Target, a lipid/polyisoprenoid-binding YceI-like domain-containing protein from Myxococcota: MRGFEFCETMAGSFHLVDSPSDERPMSFTIRARSRGLLDFLRKPEVEIEGEIDAEGFADHRYLSGRLGLDVVRTGTLPYSFEFTANDGRRCAFAGRKTVRPGDLMTSMTVLPGVLVGDGGALIGEALLRFDLRSDLLRFLRSFRATR

Starting binder, a 126-residue nanobody (VHH): QVQLVETGGGLVQPGGSLRLSCTASGFTISDYFMRWVRQAPGKGLEWLSGISAGDGTTTYADSVKGRFTISRDNAKNTLYLQMNSLQPDDTAVYFCAAIFVIGTLGSDFPDFIDYWGQGTQVTVSS

This is the structural model for those sequences.
């Protein structure tokens, strides 16, 4: 069973809805892995795992989830993952890049999202970016075939 | 069709008060997180106040705490922002917004949709 993997880092800021003036640094680094090329052609989606850093809320926390890559059909790149916050709460991040063919560089690098808790409660809002200057080479070199 | 319409903006003297209204159609406002955001001339968006789904817990930015009050009338499906002690710095376009969180923990691809009204102008000037 053959597939592929890659790594991606997104960085920006978030705020909790309880403290909306308090924008704090946030980033995540993920390893994305297909189940196999045949499965990917049927459903363009990869599993992700890695680490989230949302300063003071979730510091160096394991994340796991999925990333949708069906850009042609949907026009979007949805990110969905779960993690445990510093206080022990289970949380999720949900965000998506909205891809515009006339502006691929901007639309594929900006990731707005939300932090959600139990029952779908909104905990926070986030805006993340892929830093082309510092991260593009690392991203491109991260692609590998898997077995 | 989801729609948010802000009203109640206008010209007011410093120290005055205004109440903004946001009437929602296509959804029930008590089921979603609702918020007020403003944009002053030449500036970015500033998050002001929010009210949570269900229990109606309210939050405020430090810049408006004690002067502004968010509330909702579920029978009229309308969100309010009572603004007191207005100063020229409060001059902005004020927007009502709703965040629809789709899915819960453990769901396949939880998501969100962010709906905004067109905004209402508030001008504080002598």
């Amino acid at each position: 069973m053959r597939g592929f993997e890659f790594c991606e880092t997104m960085a920006g800021s978030f705020h909790l809805v309880d403290s909306p003036s308090d924008e704090r640094p946030m980033s995540f680094t993920i390893r994305a892995r297909s189940r196999g090329l045949l499965d990917f052609l049927r459903k363009p989606e990869v599993e992700i795992e890695g680490e989230i850093d949302a300063e003071g809320f979730a510091d160096h926390r394991y994340l796991s989830g999925r990333l949708g890559l069906d850009v042609v059909r949907t026009g979007t790149l949805p990110y969905s993952f779960e993690f445990t916050a510093n206080d022990g709460r289970r949380c999720a991040f949900a965000g998506r890049k909205t891809v515009r063919p006339g502006d691929l560089m901007t639309s594929m690098t900006v990731l707005p999202g939300v932090l959600v808790g139990d029952g779908g409660a909104l905990i926070g809002e986030a805006l993340l970016r892929f830093d082309l200057r510092s991260d593009l080479l690392r991203f491109l070199r991260s692609f590998r075939a898997t077995r | 069709q989801v729609q948010l319409v802000e009203t109640g903006g206008g010209l007011v003297q410093p120290g005055g008060s205004l109440r903004l209204s946001c009437t929602a159609s296509g959804f029930t406002i008590s089921d979603y997180f609702m918020r007020w955001v403003r944009q002053a001339p030449g500036k970015g968006l500033e998050w002001l106040s929010g009210i949570s789904a269900g229990d109606g817990t309210t939050t405020y930015a430090d810049s408006v705490k004690g002067r502004f009050t968010i509330s909702r009338d579920n029978a009229k499906n309308t969100l309010y922002l009572q603004m007191n002690s207005l100063q020229p710095d409060d001059t902005a376009v004020y927007f009502c917004a709703a965040i629809f969180v789709i899915g819960t923990l453990g769901s396949d691809f939880p998501d969100f949709i962010d709906y905004w009204g067109q905004g209402t102008q508030v001008t504080v000037s002598s």

The site lay mostly on the target's β-strands, with some adjoining loops. The binder's CDR3 supplied most of the contacts, mixing hydrophobic packing with salt bridges to target R66 and R96. CDR1, CDR2 and framework W47 reached the area around target V17, P20, L122 and E125. Numbering is sequential along each chain and follows no antibody scheme. All structures and outcomes here were computed, so they are plausible predictions that no measurement has checked.

## Mutant 1: R35K, G106L

After R35K and G106L, the binder was predicted to show a large loss in affinity relative to the starting design. In CDR1, R35 had formed a salt bridge with target E125, and in CDR3, G106 had made a backbone hydrogen bond to target E82. The mutant could not be placed reliably. Lysine keeps the charge with a different geometry, and leucine restricts a backbone more than glycine does, so either could have been responsible.

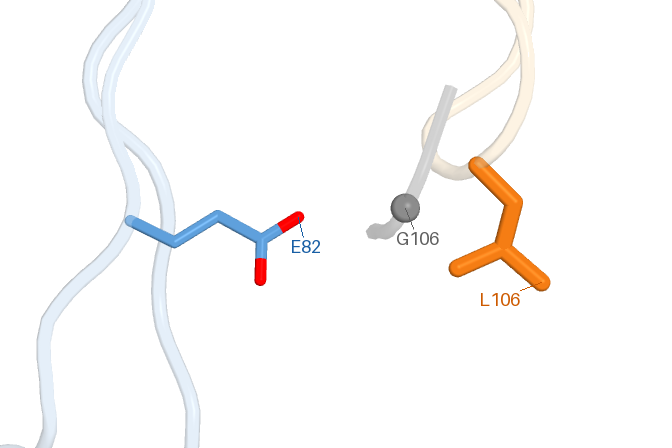
G106L overlaid on the earlier pose, with the old residue in gray, the new side chain in orange and target E82 in blue. These views use one predicted model apiece and draw its polar contacts as dashes; some don't hold up in repeat predictions, and the text doesn't count them.

## Mutant 2: F33V, T59D

The binder with F33V and T59D was a far weaker predicted hit than the starting design. F33 in CDR1 had rested against target V17 and L122, while T59 in CDR2 had hydrogen-bonded to the backbone of target V17 and touched D18. No dependable binding mode emerged. Valine may have been too short, or aspartate may have been repelled by target D18.

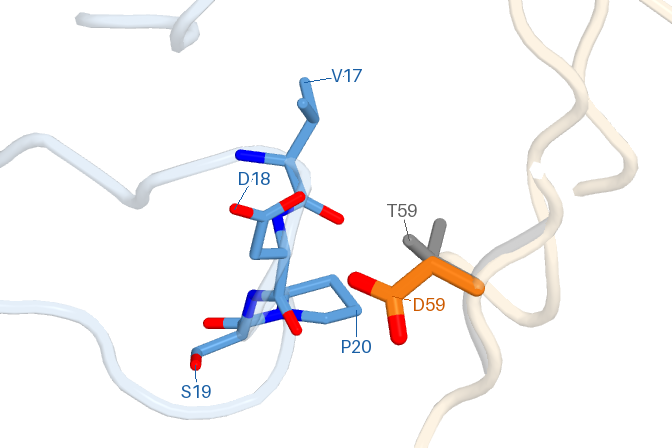
T59D overlaid on the earlier pose, beside target V17, D18, S19 and P20.

## Mutant 3: G106Y, F112V

Given G106Y and F112V, both in CDR3, the model expected diminished binding compared with the start. G106 had supplied the hydrogen bond to target E82. F112 had covered target A94, P112, G113 and V114 and made a backbone hydrogen bond to R96. The mutant's position was uncertain, and this pair alone could not separate added bulk at one site from lost bulk at the other.

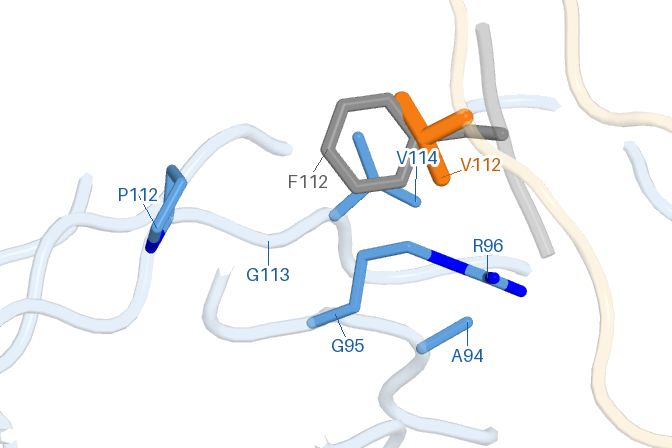
F112V among target A94, R96, P112 and V114.

## Mutant 4: L105H

After L105H, predicted affinity fell far below that of the start. This CDR3 leucine had nestled among target E82, R90, C91, A92, G117 and D118, and with histidine no convincing complex formed. Despite its charged residues, that patch probably suited an aliphatic side chain better than a flat, polar ring.

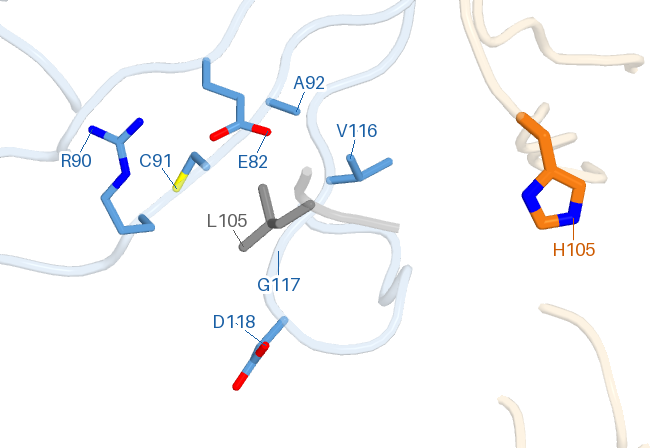
L105H overlaid on the earlier pose, near target E82, R90, C91 and A92.

## Mutant 5: V101D

The binder with V101D was modelled as a much weaker hit than the start. V101 in CDR3 had lain against target V116, G120 and L122. The mutant had no well-defined placement, likely because this nonpolar patch offered nothing to compensate a carboxylate for losing its water.

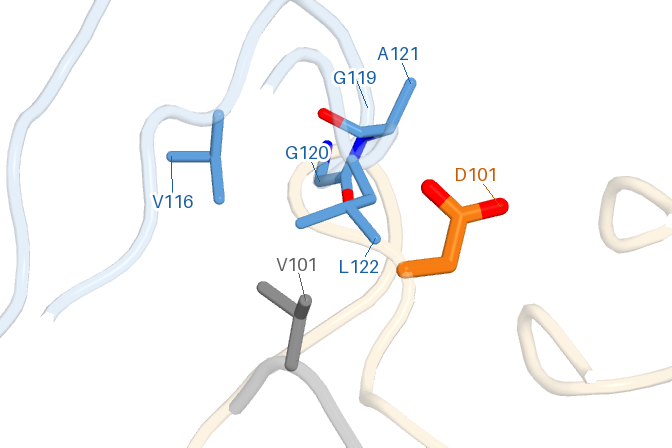
V101D overlaid on the earlier pose, facing target V116, G120 and L122.

## Mutant 6: R35H, L105I

Given R35H and L105I, the model expected greatly diminished binding relative to the start, and it left the new contacts unresolved. Histidine, shorter and mostly neutral, would struggle to keep the R35 salt bridge to target E125. Isoleucine branches closer to the backbone than leucine and may have fitted poorly around target C91 and A92. Neither substitution was tested alone.

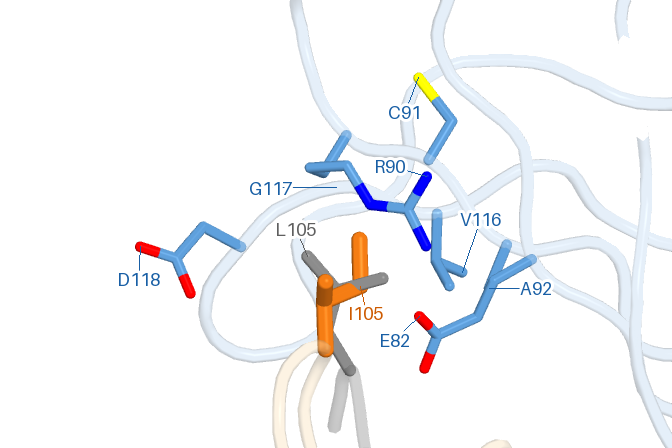
L105I beside target E82, R90, C91 and A92.

## Mutant 7: F112V

After F112V alone, the binder showed a computed loss in affinity against the start, with no reliable pose. Valine presumably could not span target A94, P112, G113 and V114 as the ring had. This substitution could have accounted for the decline in mutant 3, although that did not establish G106Y as harmless.

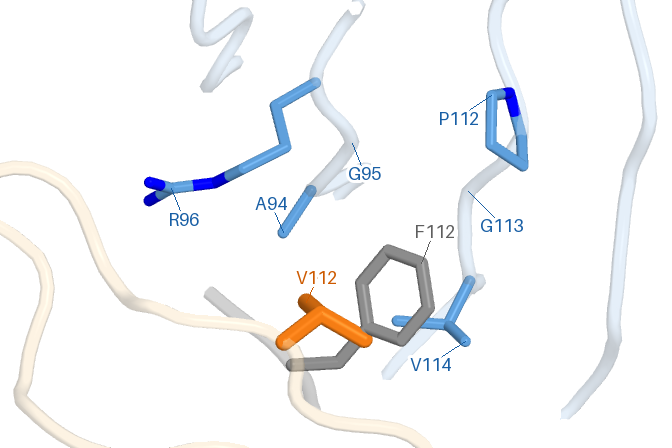
F112V against target A94, G95, G113 and V114.

## Mutant 8: I99V, G106M

The binder with I99V and G106M, both in CDR3, was a far weaker predicted hit than the start. I99 had touched target L122 and E125, and G106 had bonded to target E82. How the mutant would sit was unclear. Trimming the isoleucine may have loosened the packing, or methionine may have distorted the loop.

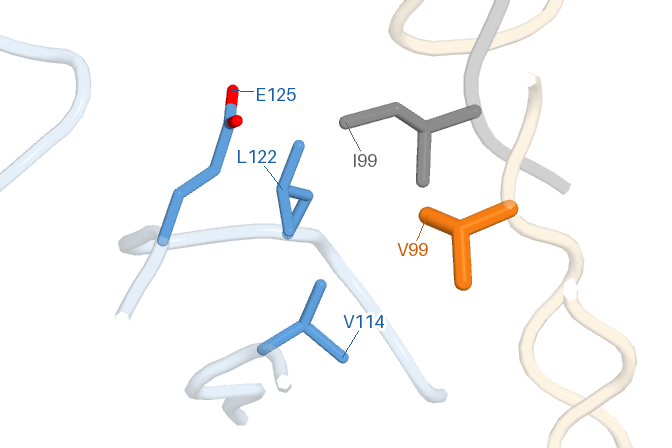
I99V near target V114, L122 and E125.

## Mutant 9: G103L, P110I

Given G103L and P110I in CDR3, the model expected improved binding over the start. G103 had only grazed target G120, whereas L103 lay against G119 and G120. P110 had rested on target S80 and A94; I110 kept the A94 contact and made a backbone hydrogen bond to S80. Replacing proline frees a backbone NH, which plausibly allowed that bond.

Elsewhere, binder R35 gained packing against target E125, while T104 lost target G119 and L105 lost target E82 and R90. Both substitutions were carried forward in the best design so far.

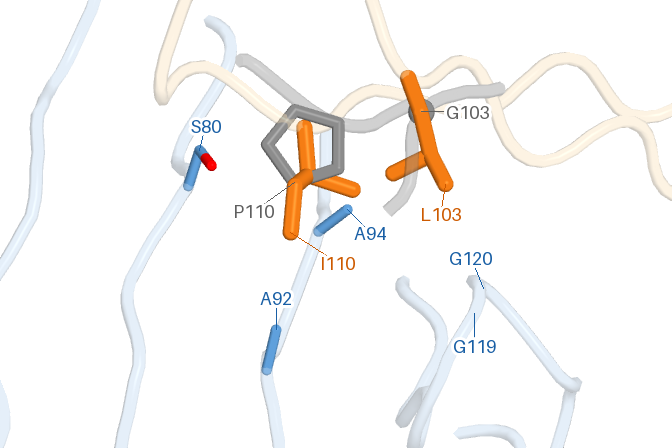
P110I and G103L with target S80, A94, G119 and G120.

## Mutant 10: F100R, V101I

After F100R and V101I in CDR3, the binder was predicted to gain affinity over mutant 9. V101 had touched target V116 and G120 in that design, and the larger isoleucine also reached V114 and L122. Position 100 made no lasting target contact with either side chain, so fuller packing at 101 was the likelier cause, though it was not isolated.

Binder D108 gained packing against target R66, while I99 lost target L122 and E125 and F112 lost target P112. Both substitutions were kept.

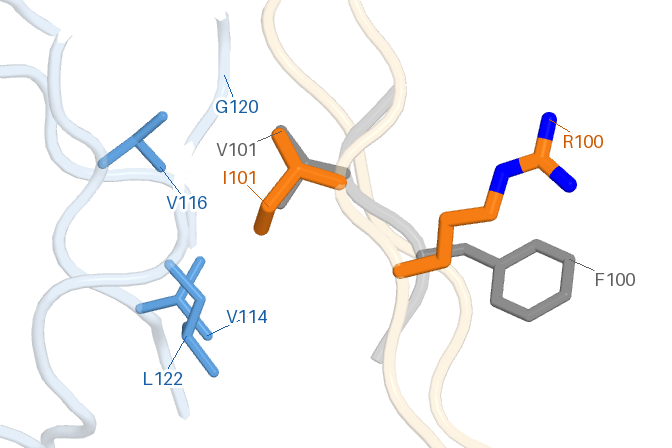
V101I and F100R with target V114, V116, G120 and L122.

## Mutant 11: F109Y

The binder with F109Y was predicted to be comparable to the best design so far. F109 in CDR3 had spread over target E45, R66, L67, G68, P78 and S80. Tyrosine added a hydrogen bond to E45 but retained packing only with E45, R66 and S80. The gain and losses apparently offset each other, and phenylalanine stayed.

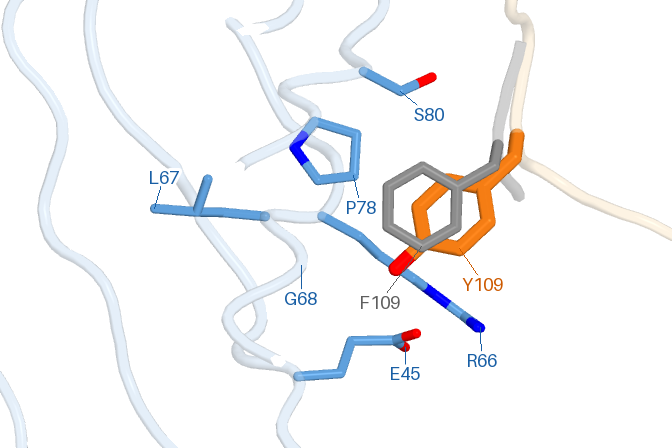
F109Y among target E45, R66, P78 and S80.

## Mutant 12: F112D

Given F112D, the model expected sharply diminished binding compared with mutant 10. The ring had covered target A94, G95 and V114, alongside a backbone hydrogen bond to R96, and aspartate yielded no trustworthy complex. Together with the valine result, this suggested a need for a large hydrophobic side chain, even next to a target arginine.

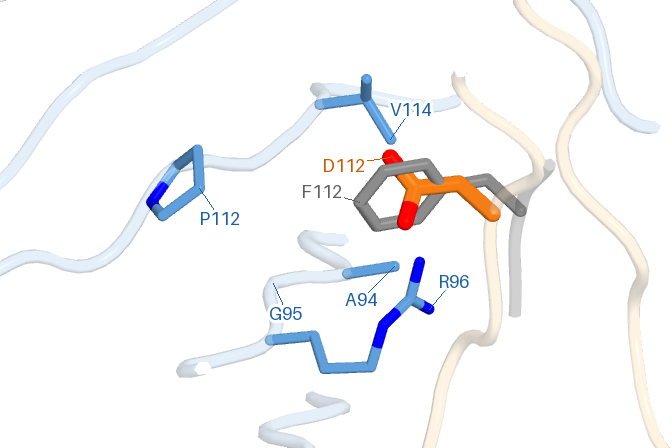
F112D overlaid on the earlier pose, near target A94, G95, R96 and V114.

## Mutant 13: L103G

After L103G, the binder showed a large predicted gain in affinity over mutant 10. Leucine had leaned on target G120, which the restored glycine only brushed. However, binder L105 now engaged target E82, R90 and C91, while D108 lost its packing with target R66 and F109 lost target L67.

Glycine probably let the loop seat L105 better. The result also pointed to P110I as the useful part of mutant 9, although the background had since changed. This became the best design so far.

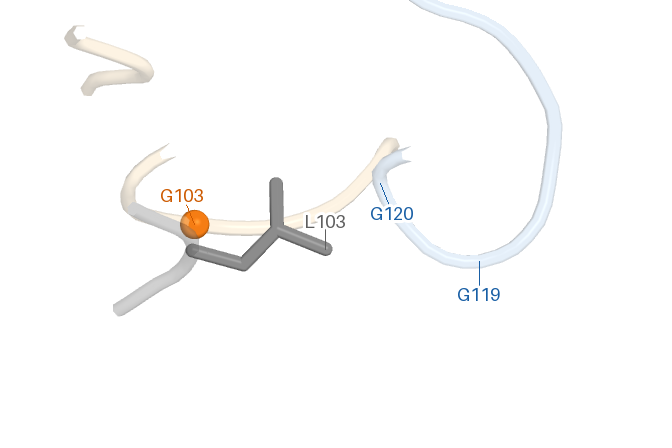
L103G beside target G119 and G120.

## Mutant 14: F109T, I110Y

The binder with F109T and I110Y was a far weaker computed hit than mutant 13. F109 had contacted target E45, R66, P78, Y79 and S80, whereas threonine scarcely reached R66 and S80. Y110 kept the backbone bond to target S80, added packing with S80, E82 and A92, and hydrogen-bonded to E82.

Meanwhile, binder L105 lost target E82, and F112 lost its packing against target R96. Removing the ring at 109 may have outweighed the new contacts, or tyrosine may have crowded L105.

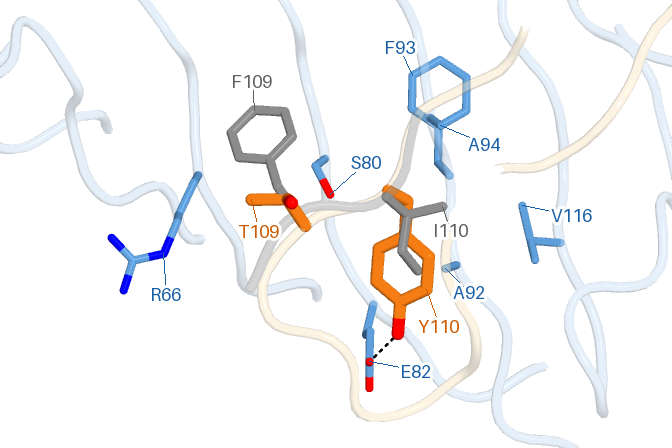
I110Y and F109T with target R66, S80, E82 and A92.

## Mutant 15: G103S, T104M

Given G103S and T104M in CDR3, the model expected much poorer binding than for mutant 13. G103 had skimmed target G120, and T104 had skimmed G119 and G120. Neither replacement held a contact. Binder L105 lost target C91, and F109 lost target E45 and Y79 while gaining L67. The faint contacts at the substituted positions did not explain so large a drop; a change in loop shape was possible.

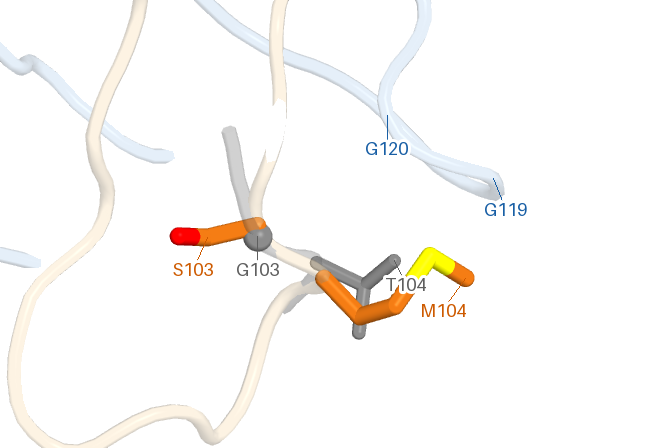
T104M and G103S near target G119 and G120.

## The final design and the target's preferences

The overall best was mutant 13, which carried F100R, V101I and P110I and was predicted to bind far better than the start.

Final sequence: QVQLVETGGGLVQPGGSLRLSCTASGFTISDYFMRWVRQAPGKGLEWLSGISAGDGTTTYADSVKGRFTISRDNAKNTLYLQMNSLQPDDTAVYFCAAIRIIGTLGSDFIDFIDYWGQGTQVTVSS

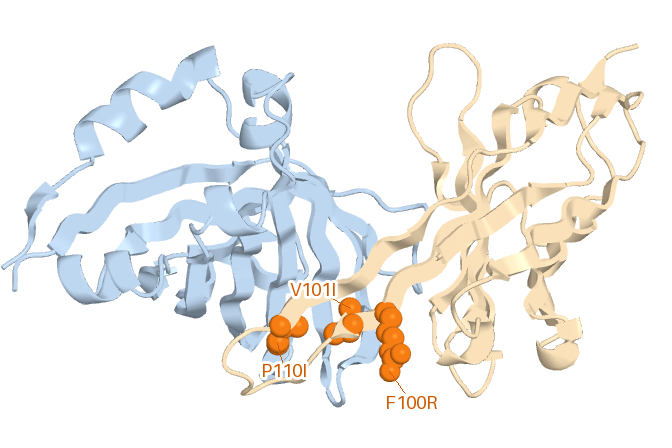
The final complex, with the target in pale blue, the binder in pale orange and side chains that differ from the start as orange spheres.

The predictions favored hydrophobic CDR3 side chains spread across the target's strands. These were isoleucine at binder 101 against target V114, V116 and L122, leucine at 105 against target R90, C91 and A92, an aromatic ring at 109 near target R66 and S80, and phenylalanine at 112 over target A94 and V114. They also favored glycine at binder 103 and, probably, a residue at 110 whose backbone could bond to target S80.

Around this core, the best design kept salt bridges from binder R35 and D111 to target E125 and R96, respectively, and hydrogen bonds from binder T59 and G106 to target V17 and E82. Binder F33 still lay against target V17 and L122. None of these positions was changed alone, so their individual importance remained uncertain.

The predictions argued against putting polar or charged residues at 101, 105 or 112, shrinking the aromatic anchors, and adding bulk at 103. Extra contacts at one position were a poor guide when neighboring anchors lost theirs.